The target was bacterial Endonuclease III.

Target sequence: MVFISDCLIQEIFQRFKQSNPNPKTELIAPNPFTLLVAVVLSAQATDKSVNKATENLFKLADSPKKMAALSIEELENSIKSIGLYRSKAAHIMSLSKKIIQKYGENAGTCSFENISSNNFPKTREEFMELSGVGRKTANVMLNVLYHQAVMPVDTHILRLAQRLGLSSATTPDKVEKDLLQKIPEEYLHNAHHWLILHGRYVCVARNPKCTDCFIFDICPKNFIK

Starting minibinder sequence: SKRKRIRKFKREMRKNLREHYRQFLKYAKEQGFSKKEAKKYAKKMLKNMRKIYEKELRKIKKQ

Nothing here was measured; all structures and binding effects are computed predictions.

## Variant 1: H20D

H20D was flagged for a large predicted loss of affinity. His20, in the binder's first helix, had packed against target Pro220, whereas the variant could not be placed reliably on the target. A short, charged aspartate probably suited this nonpolar contact poorly. The starting design remained the incumbent.

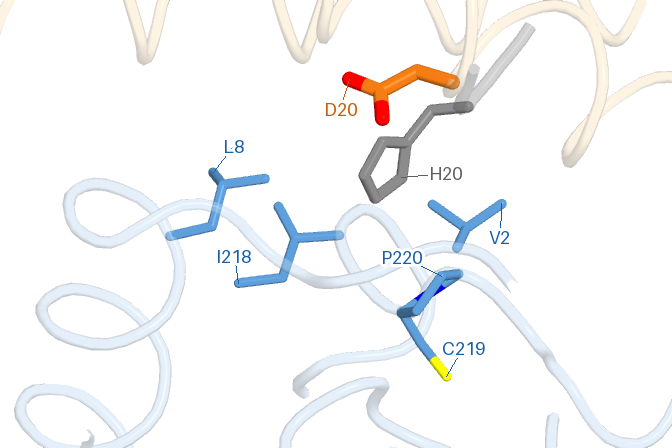
H20D overlaid on the incumbent's pose near target Val2, Leu8, Ile218 and Pro220, with the old side chain gray, the new one orange and target residues blue. Each close-up shows one of several predicted models, with close polar atoms joined by dashes; the text goes by what most predictions agree on, which may be fewer bonds.

## Variant 2: Y53Q

Y53Q was evaluated for its effect on binding, and the prediction was unfavorable. Tyr53, in the binder's second helix, had hydrogen-bonded to target Ser5 and rested against Cys7 and Leu8. No dependable pose emerged with glutamine, which can form hydrogen bonds but presumably could not replace the ring's nonpolar surface. Tyrosine was retained.

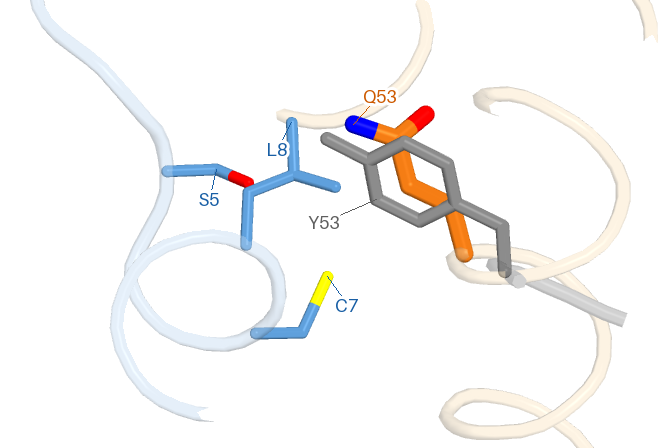
Y53Q beside target Ser5, Cys7 and Leu8.

## Variant 3: Q23D and K26R

Q23D with K26R was expected to weaken the complex greatly. Binder Gln23 had contacted target Val2 and Pro220 and hydrogen-bonded to the Pro220 backbone, while binder Lys26 lay against target Ile224. The variant's placement was uncertain. Aspartate may have lacked glutamine's reach and hydrogen-bond donor, but the two substitutions were not separated, and neither was kept.

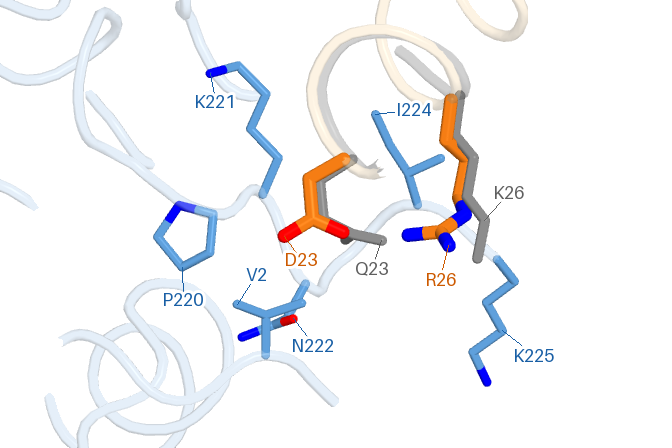
Q23D and K26R overlaid on the incumbent's pose, with target Val2, Pro220 and Ile224.

## Variant 4: Y53N

The predicted interface for Y53N was far worse than that of the incumbent. No convincing arrangement replaced the contacts of binder Tyr53 with target Ser5, Cys7 and Leu8. Asparagine is shorter than glutamine and fared worse, suggesting that this position needed enough bulk to reach the target helix. The variant was discarded.

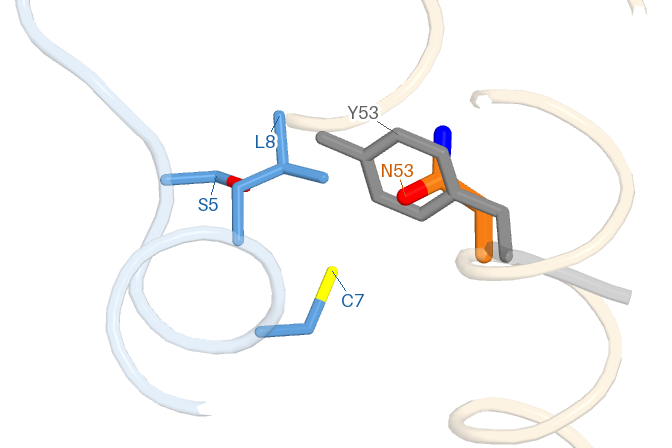
Y53N with target Ser5, Cys7 and Leu8.

## Variant 5: H20M and F24R

In the H20M and F24R variant, predicted binding was diminished. Binder Met20 preserved the contact with target Pro220. Binder Phe24 had leaned on target Lys221; Arg24 instead hydrogen-bonded to the target backbone at Asp217 and Cys219, bringing its positive charge near Lys221. Binder Lys26 and Tyr53 also gained packing against target Lys225 and Ser5, respectively. Charge repulsion may have outweighed these additions, although a cost from methionine could not be excluded. The incumbent stood.

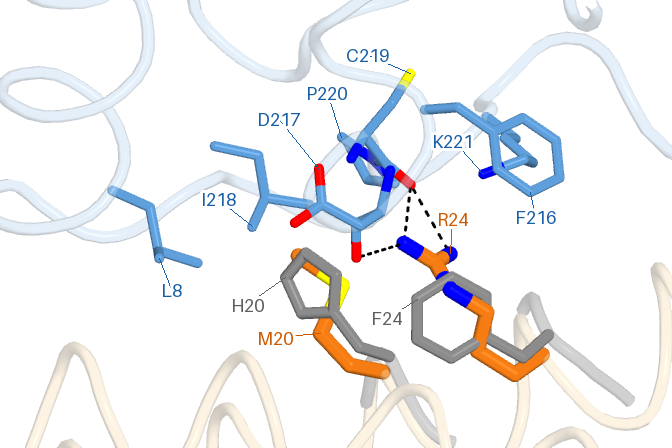
H20M and F24R among target Asp217, Cys219, Pro220 and Lys221.

## Variant 6: Y27D

Y27D was flagged for a steep drop in predicted affinity. Tyr27, in the binder's first helix, had lain against target Phe216, Lys221 and Ile224, and the variant had no well-defined binding mode. Although aspartate might in principle attract the lysine, it probably offered too little surface for the nonpolar neighbors. It was not adopted.

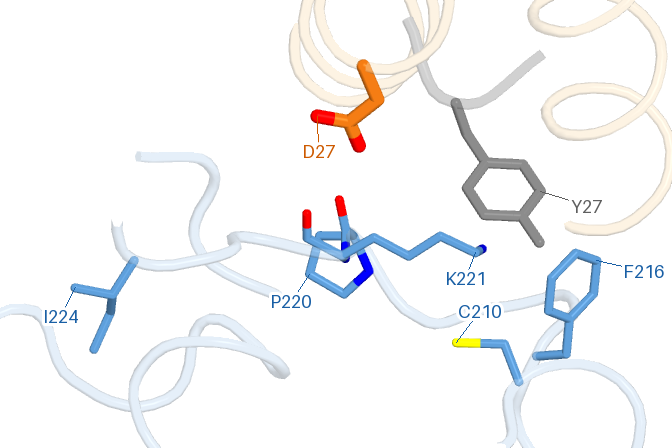
Y27D facing target Phe216, Lys221 and Ile224.

## Variant 7: N16Y and M45R

N16Y and M45R were evaluated together, and the computed effect on binding was strongly unfavorable. Binder Asn16 had touched target Ser5, and binder Met45 had packed against target Phe216 and Asp217. The new contacts could not be established. Tyrosine may have crowded the target's N-terminal loop, or arginine may have made a poor partner for Phe216 despite the adjacent acid. Both were dropped.

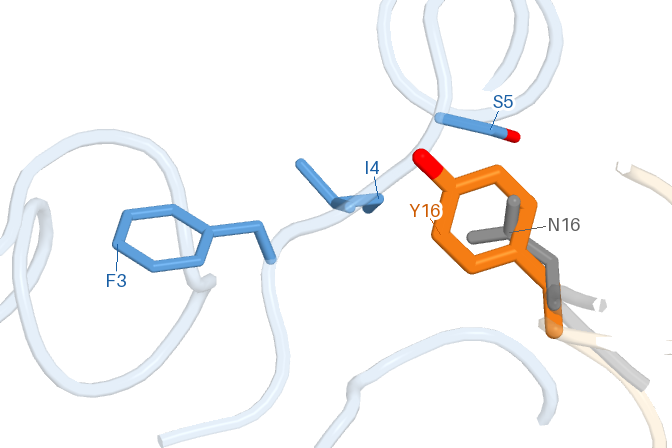
N16Y alongside target Phe3, Ile4 and Ser5.

## Variant 8: E19D and M49Q

E19D with M49Q was expected to leave the complex much weaker. Binder Glu19 and Met49 had rested on target Val2 and Ile218, respectively, and the variant yielded no trustworthy pose. One substitution shortened a side chain and the other added polarity, so either could have disrupted packing on these nonpolar residues. The incumbent was unchanged.

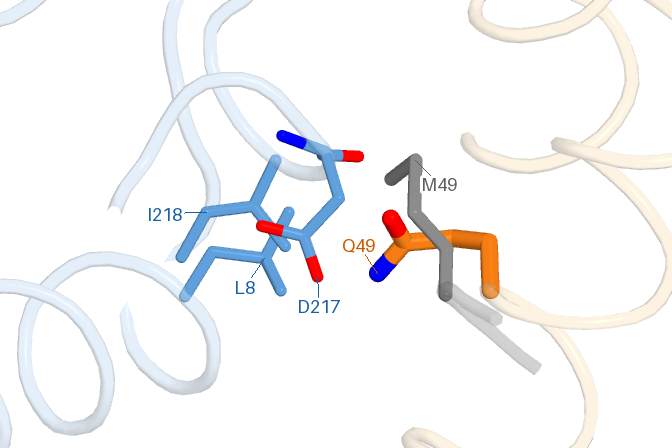
M49Q overlaid on the incumbent's pose near target Leu8, Asp217 and Ile218.

## Variant 9: F24H and Y53F

The modelled interface for F24H with Y53F was about equal to that of the incumbent. Binder His24 exchanged packing on target Lys221 for hydrogen bonds to that residue and the Asp217 backbone. Binder Phe53 lost the hydrogen bond to target Ser5 but packed against Ser5, Cys7 and Leu8. The tyrosine hydroxyl thus appeared dispensable, although opposing effects of the two substitutions could have cancelled. The pair was not carried forward.

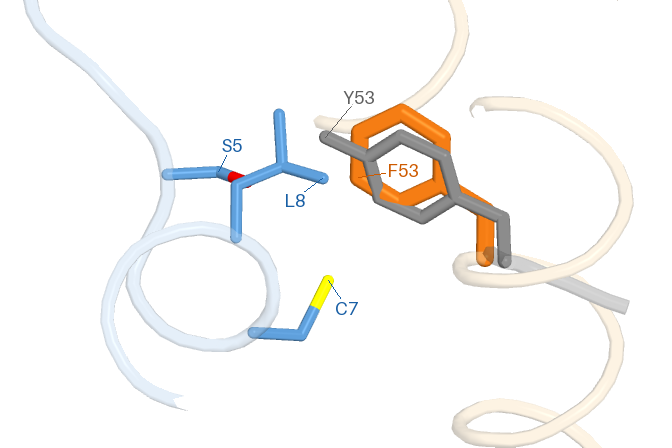
Y53F next to target Ser5, Cys7 and Leu8.

## Variant 10: I52N and Y53W

With I52N and Y53W, predicted binding was sharply diminished. Binder Ile52 had packed against target Glu11, next to the site occupied by binder Tyr53, and the variant's position on the target was unresolved. Asparagine may have removed useful nonpolar surface, or tryptophan may have been too large for the space by target Cys7 and Leu8. Neither was retained.

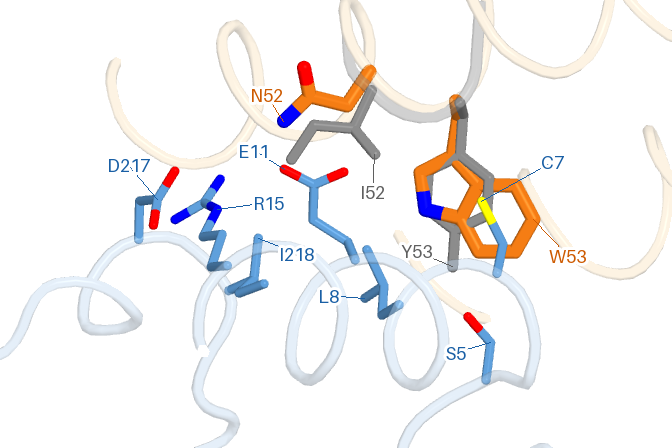
I52N and Y53W overlaid on the incumbent's pose, with target Cys7, Leu8 and Glu11.

## Variant 11: H20F and N48R

H20F with N48R was flagged for a predicted gain in affinity. Where binder His20 had packed only against target Pro220, Phe20 reached Val2, Ile4, Leu8, Ile218, Cys219 and Pro220. Binder Met49 and Tyr53 gained packing on target Leu8 and Ser5, respectively. Binder Asn48 had only grazed target Asp217, and Arg48 made no persistent contact.

The likeliest explanation was that the phenyl ring filled a hydrophobic pocket between the target's N-terminal and C-terminal segments, though neither substitution was tested alone. Both were carried forward in the new incumbent.

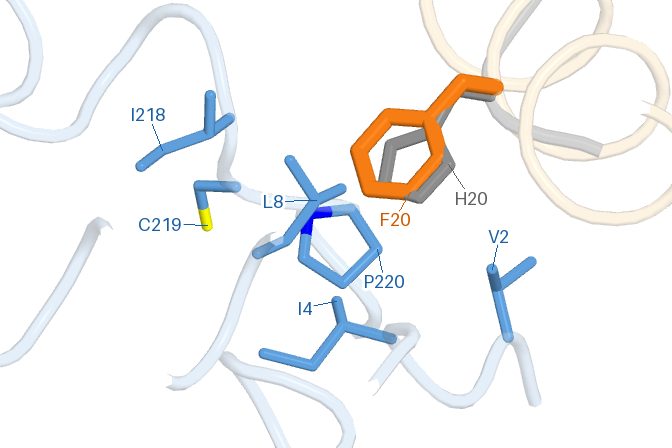
H20F among target Val2, Ile4, Leu8, Ile218, Cys219 and Pro220.

## Variant 12: F20L and Y27R

F20L and Y27R were assessed jointly, and the binding prediction was highly unfavorable. The binder lost both the ring in the pocket beside target Pro220 and the ring against target Phe216, Lys221 and Ile224, and no reliable complex was obtained. Leucine may have underfilled the pocket, and arginine may have been repelled by Lys221. Both aromatic residues stayed.

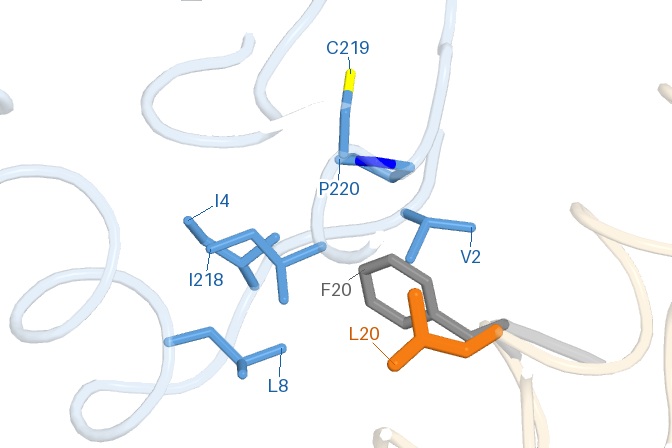
F20L overlaid on the incumbent's pose near target Ile4, Leu8, Ile218 and Pro220.

## Variant 13: Y53F

Y53F alone was expected to strengthen the complex. Binder Phe53 kept the packing on target Cys7 and Leu8 but gave up contact with Ser5, which gained a hydrogen bond from binder Asn16. Removing the hydroxyl plausibly preserved the useful ring while leaving the serine to another partner. The neutral result in variant 9 may have reflected the accompanying F24H or the absence of H20F and N48R. This variant became the incumbent.

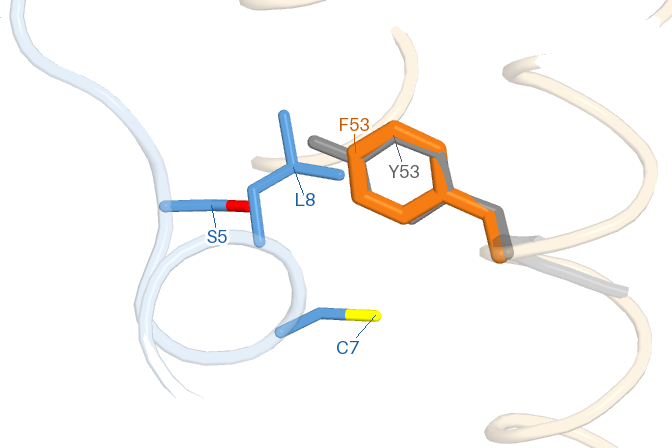
Y53F beside target Ser5, Cys7 and Leu8.

## Variant 14: M49V

The predicted interface for M49V was roughly level with that of the incumbent. Binder Met49 had spanned target Leu8 and Ile218, whereas Val49 reached only Leu8. Elsewhere, binder Ile52 gained packing on target Leu8, and binder Gln23 a hydrogen bond to the target Lys221 backbone. Binder Asn16 lost its packing on target Ile4, and binder Glu12 no longer sat near target Asp6. These shifts may have balanced out, and methionine was kept.

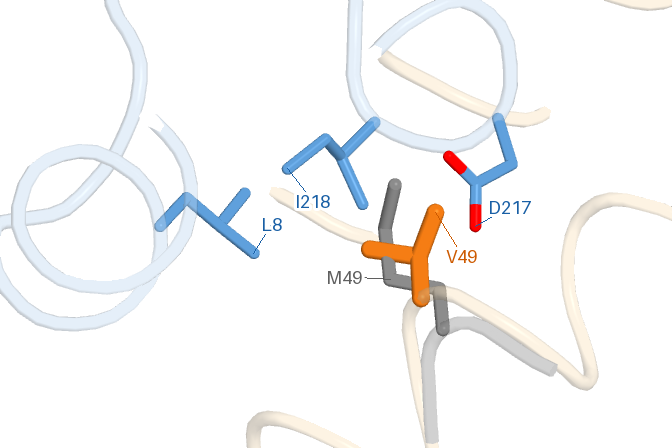
M49V near target Leu8, Asp217 and Ile218.

## Variant 15: E12D

In the E12D variant, predicted binding was essentially preserved. Binder Glu12 had been close to the like-charged target Asp6, while the shorter Asp12 merely brushed target Ser5. Easing that apparent repulsion brought no clear benefit, suggesting that it had cost little. The incumbent was retained.

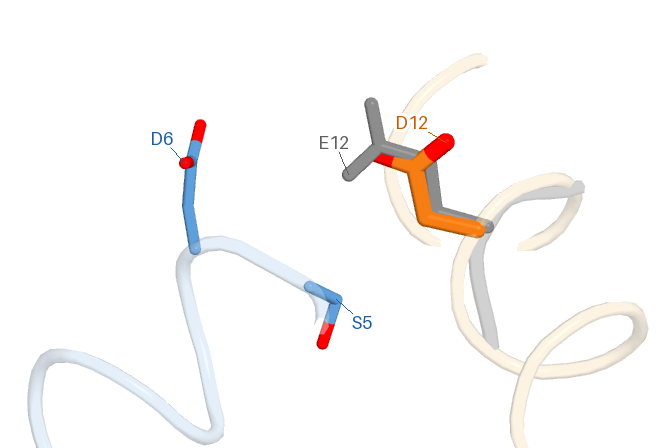
E12D with target Ser5 and Asp6.

## Variant 16: Y27W

Y27W was flagged for a large loss of computed affinity. Binder Tyr27 had fitted against target Phe216, Lys221 and Ile224, but the tryptophan variant could not be positioned with confidence. Aromatic character alone was apparently insufficient. Together with the aspartate and arginine variants, this suggested a site sensitive to size and shape as well as charge. Tyrosine stayed.

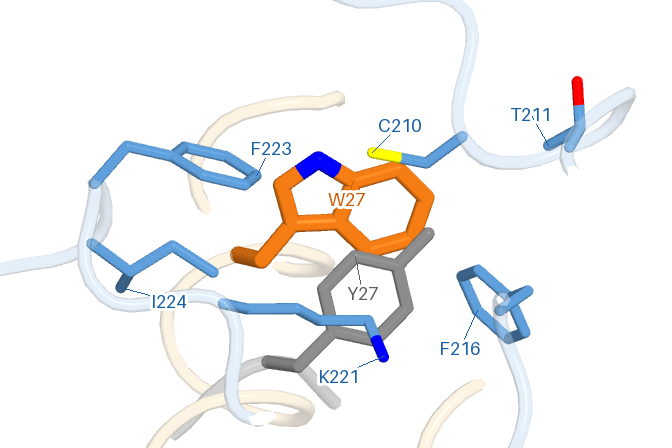
Y27W facing target Phe216, Lys221, Phe223 and Ile224.

## Variant 17: K15R

K15R was evaluated for its effect on binding, and the prediction was about neutral. Binder Lys15 had made no lasting target contact. Arg15 hydrogen-bonded to the backbone of target Phe3, and binder Asn16 gained packing on target Ser5. The new bond may only have repaid the cost of displacing water and ordering a flexible side chain. The substitution was not kept.

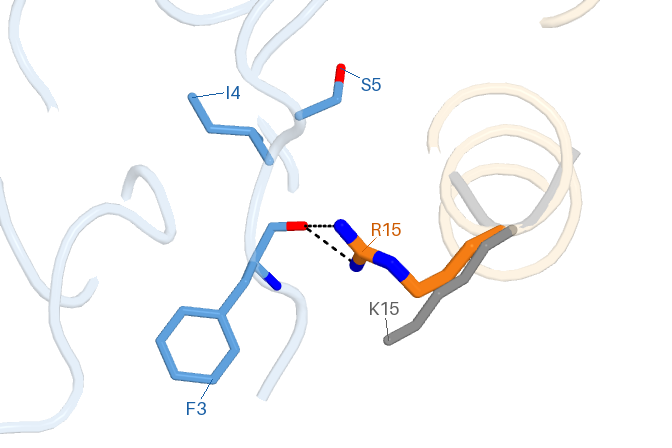
K15R alongside target Phe3, Ile4 and Ser5.

## Variant 18: Q23K

Q23K was expected to leave the strength of the complex about unchanged. Binder Lys23 still packed against target Val2 and Pro220, while its backbone hydrogen-bond partner switched from Pro220 to Ile224. Binder Lys26 gained packing on target Lys225 and a hydrogen bond to its backbone. Unlike aspartate, lysine offers both length and a donor, which probably let it stand in for glutamine. It did not displace the incumbent.

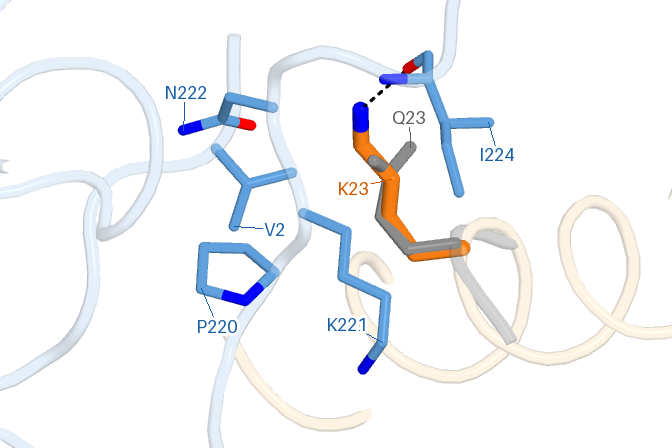
Q23K near target Val2, Pro220 and Ile224.

## Final design and target preferences

The best design was variant 13, which carried H20F, N48R and Y53F and was predicted to bind far better than the starting design, with a confidently modelled interface.

Final sequence: SKRKRIRKFKREMRKNLREFYRQFLKYAKEQGFSKKEAKKYAKKMLKRMRKIFEKELRKIKKQ

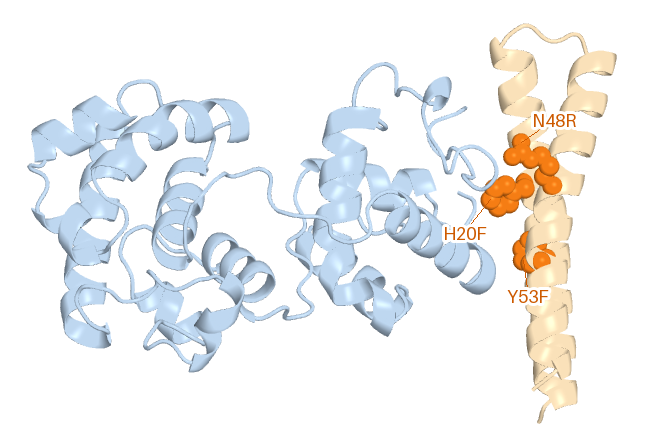
The whole final complex, with the target pale blue, the binder pale orange and the H20F, N48R and Y53F side chains as orange spheres.

The predictions favored an interface built on closely fitted aromatic rings. Binder Phe20 bridged target Val2, Ile4 and Leu8 and the loop from Ile218 to Pro220, although its benefit was never separated from that of Arg48. Binder Tyr27 covered target Phe216, Lys221 and Ile224, and every variant replacing it fared far worse. At binder position 53, against target Cys7 and Leu8, phenylalanine was preferred to tyrosine, and polar amides were disfavored.

Around these rings, the favored binders kept nonpolar side chains at positions 45, 49 and 52, asparagine at 16 to hydrogen-bond with the target's N-terminal loop, and a long hydrogen-bond donor at 23. These preferences were less certain, since the unfavorable evidence came from paired substitutions. Conservative changes at binder positions 12 and 15 made little difference, and extra hydrogen bonds did not ensure a predicted gain. The predictions argued against aspartate at binder positions 20 and 27 and tryptophan at 27, and, more tentatively, against tryptophan at 53 and arginine close to target Lys221.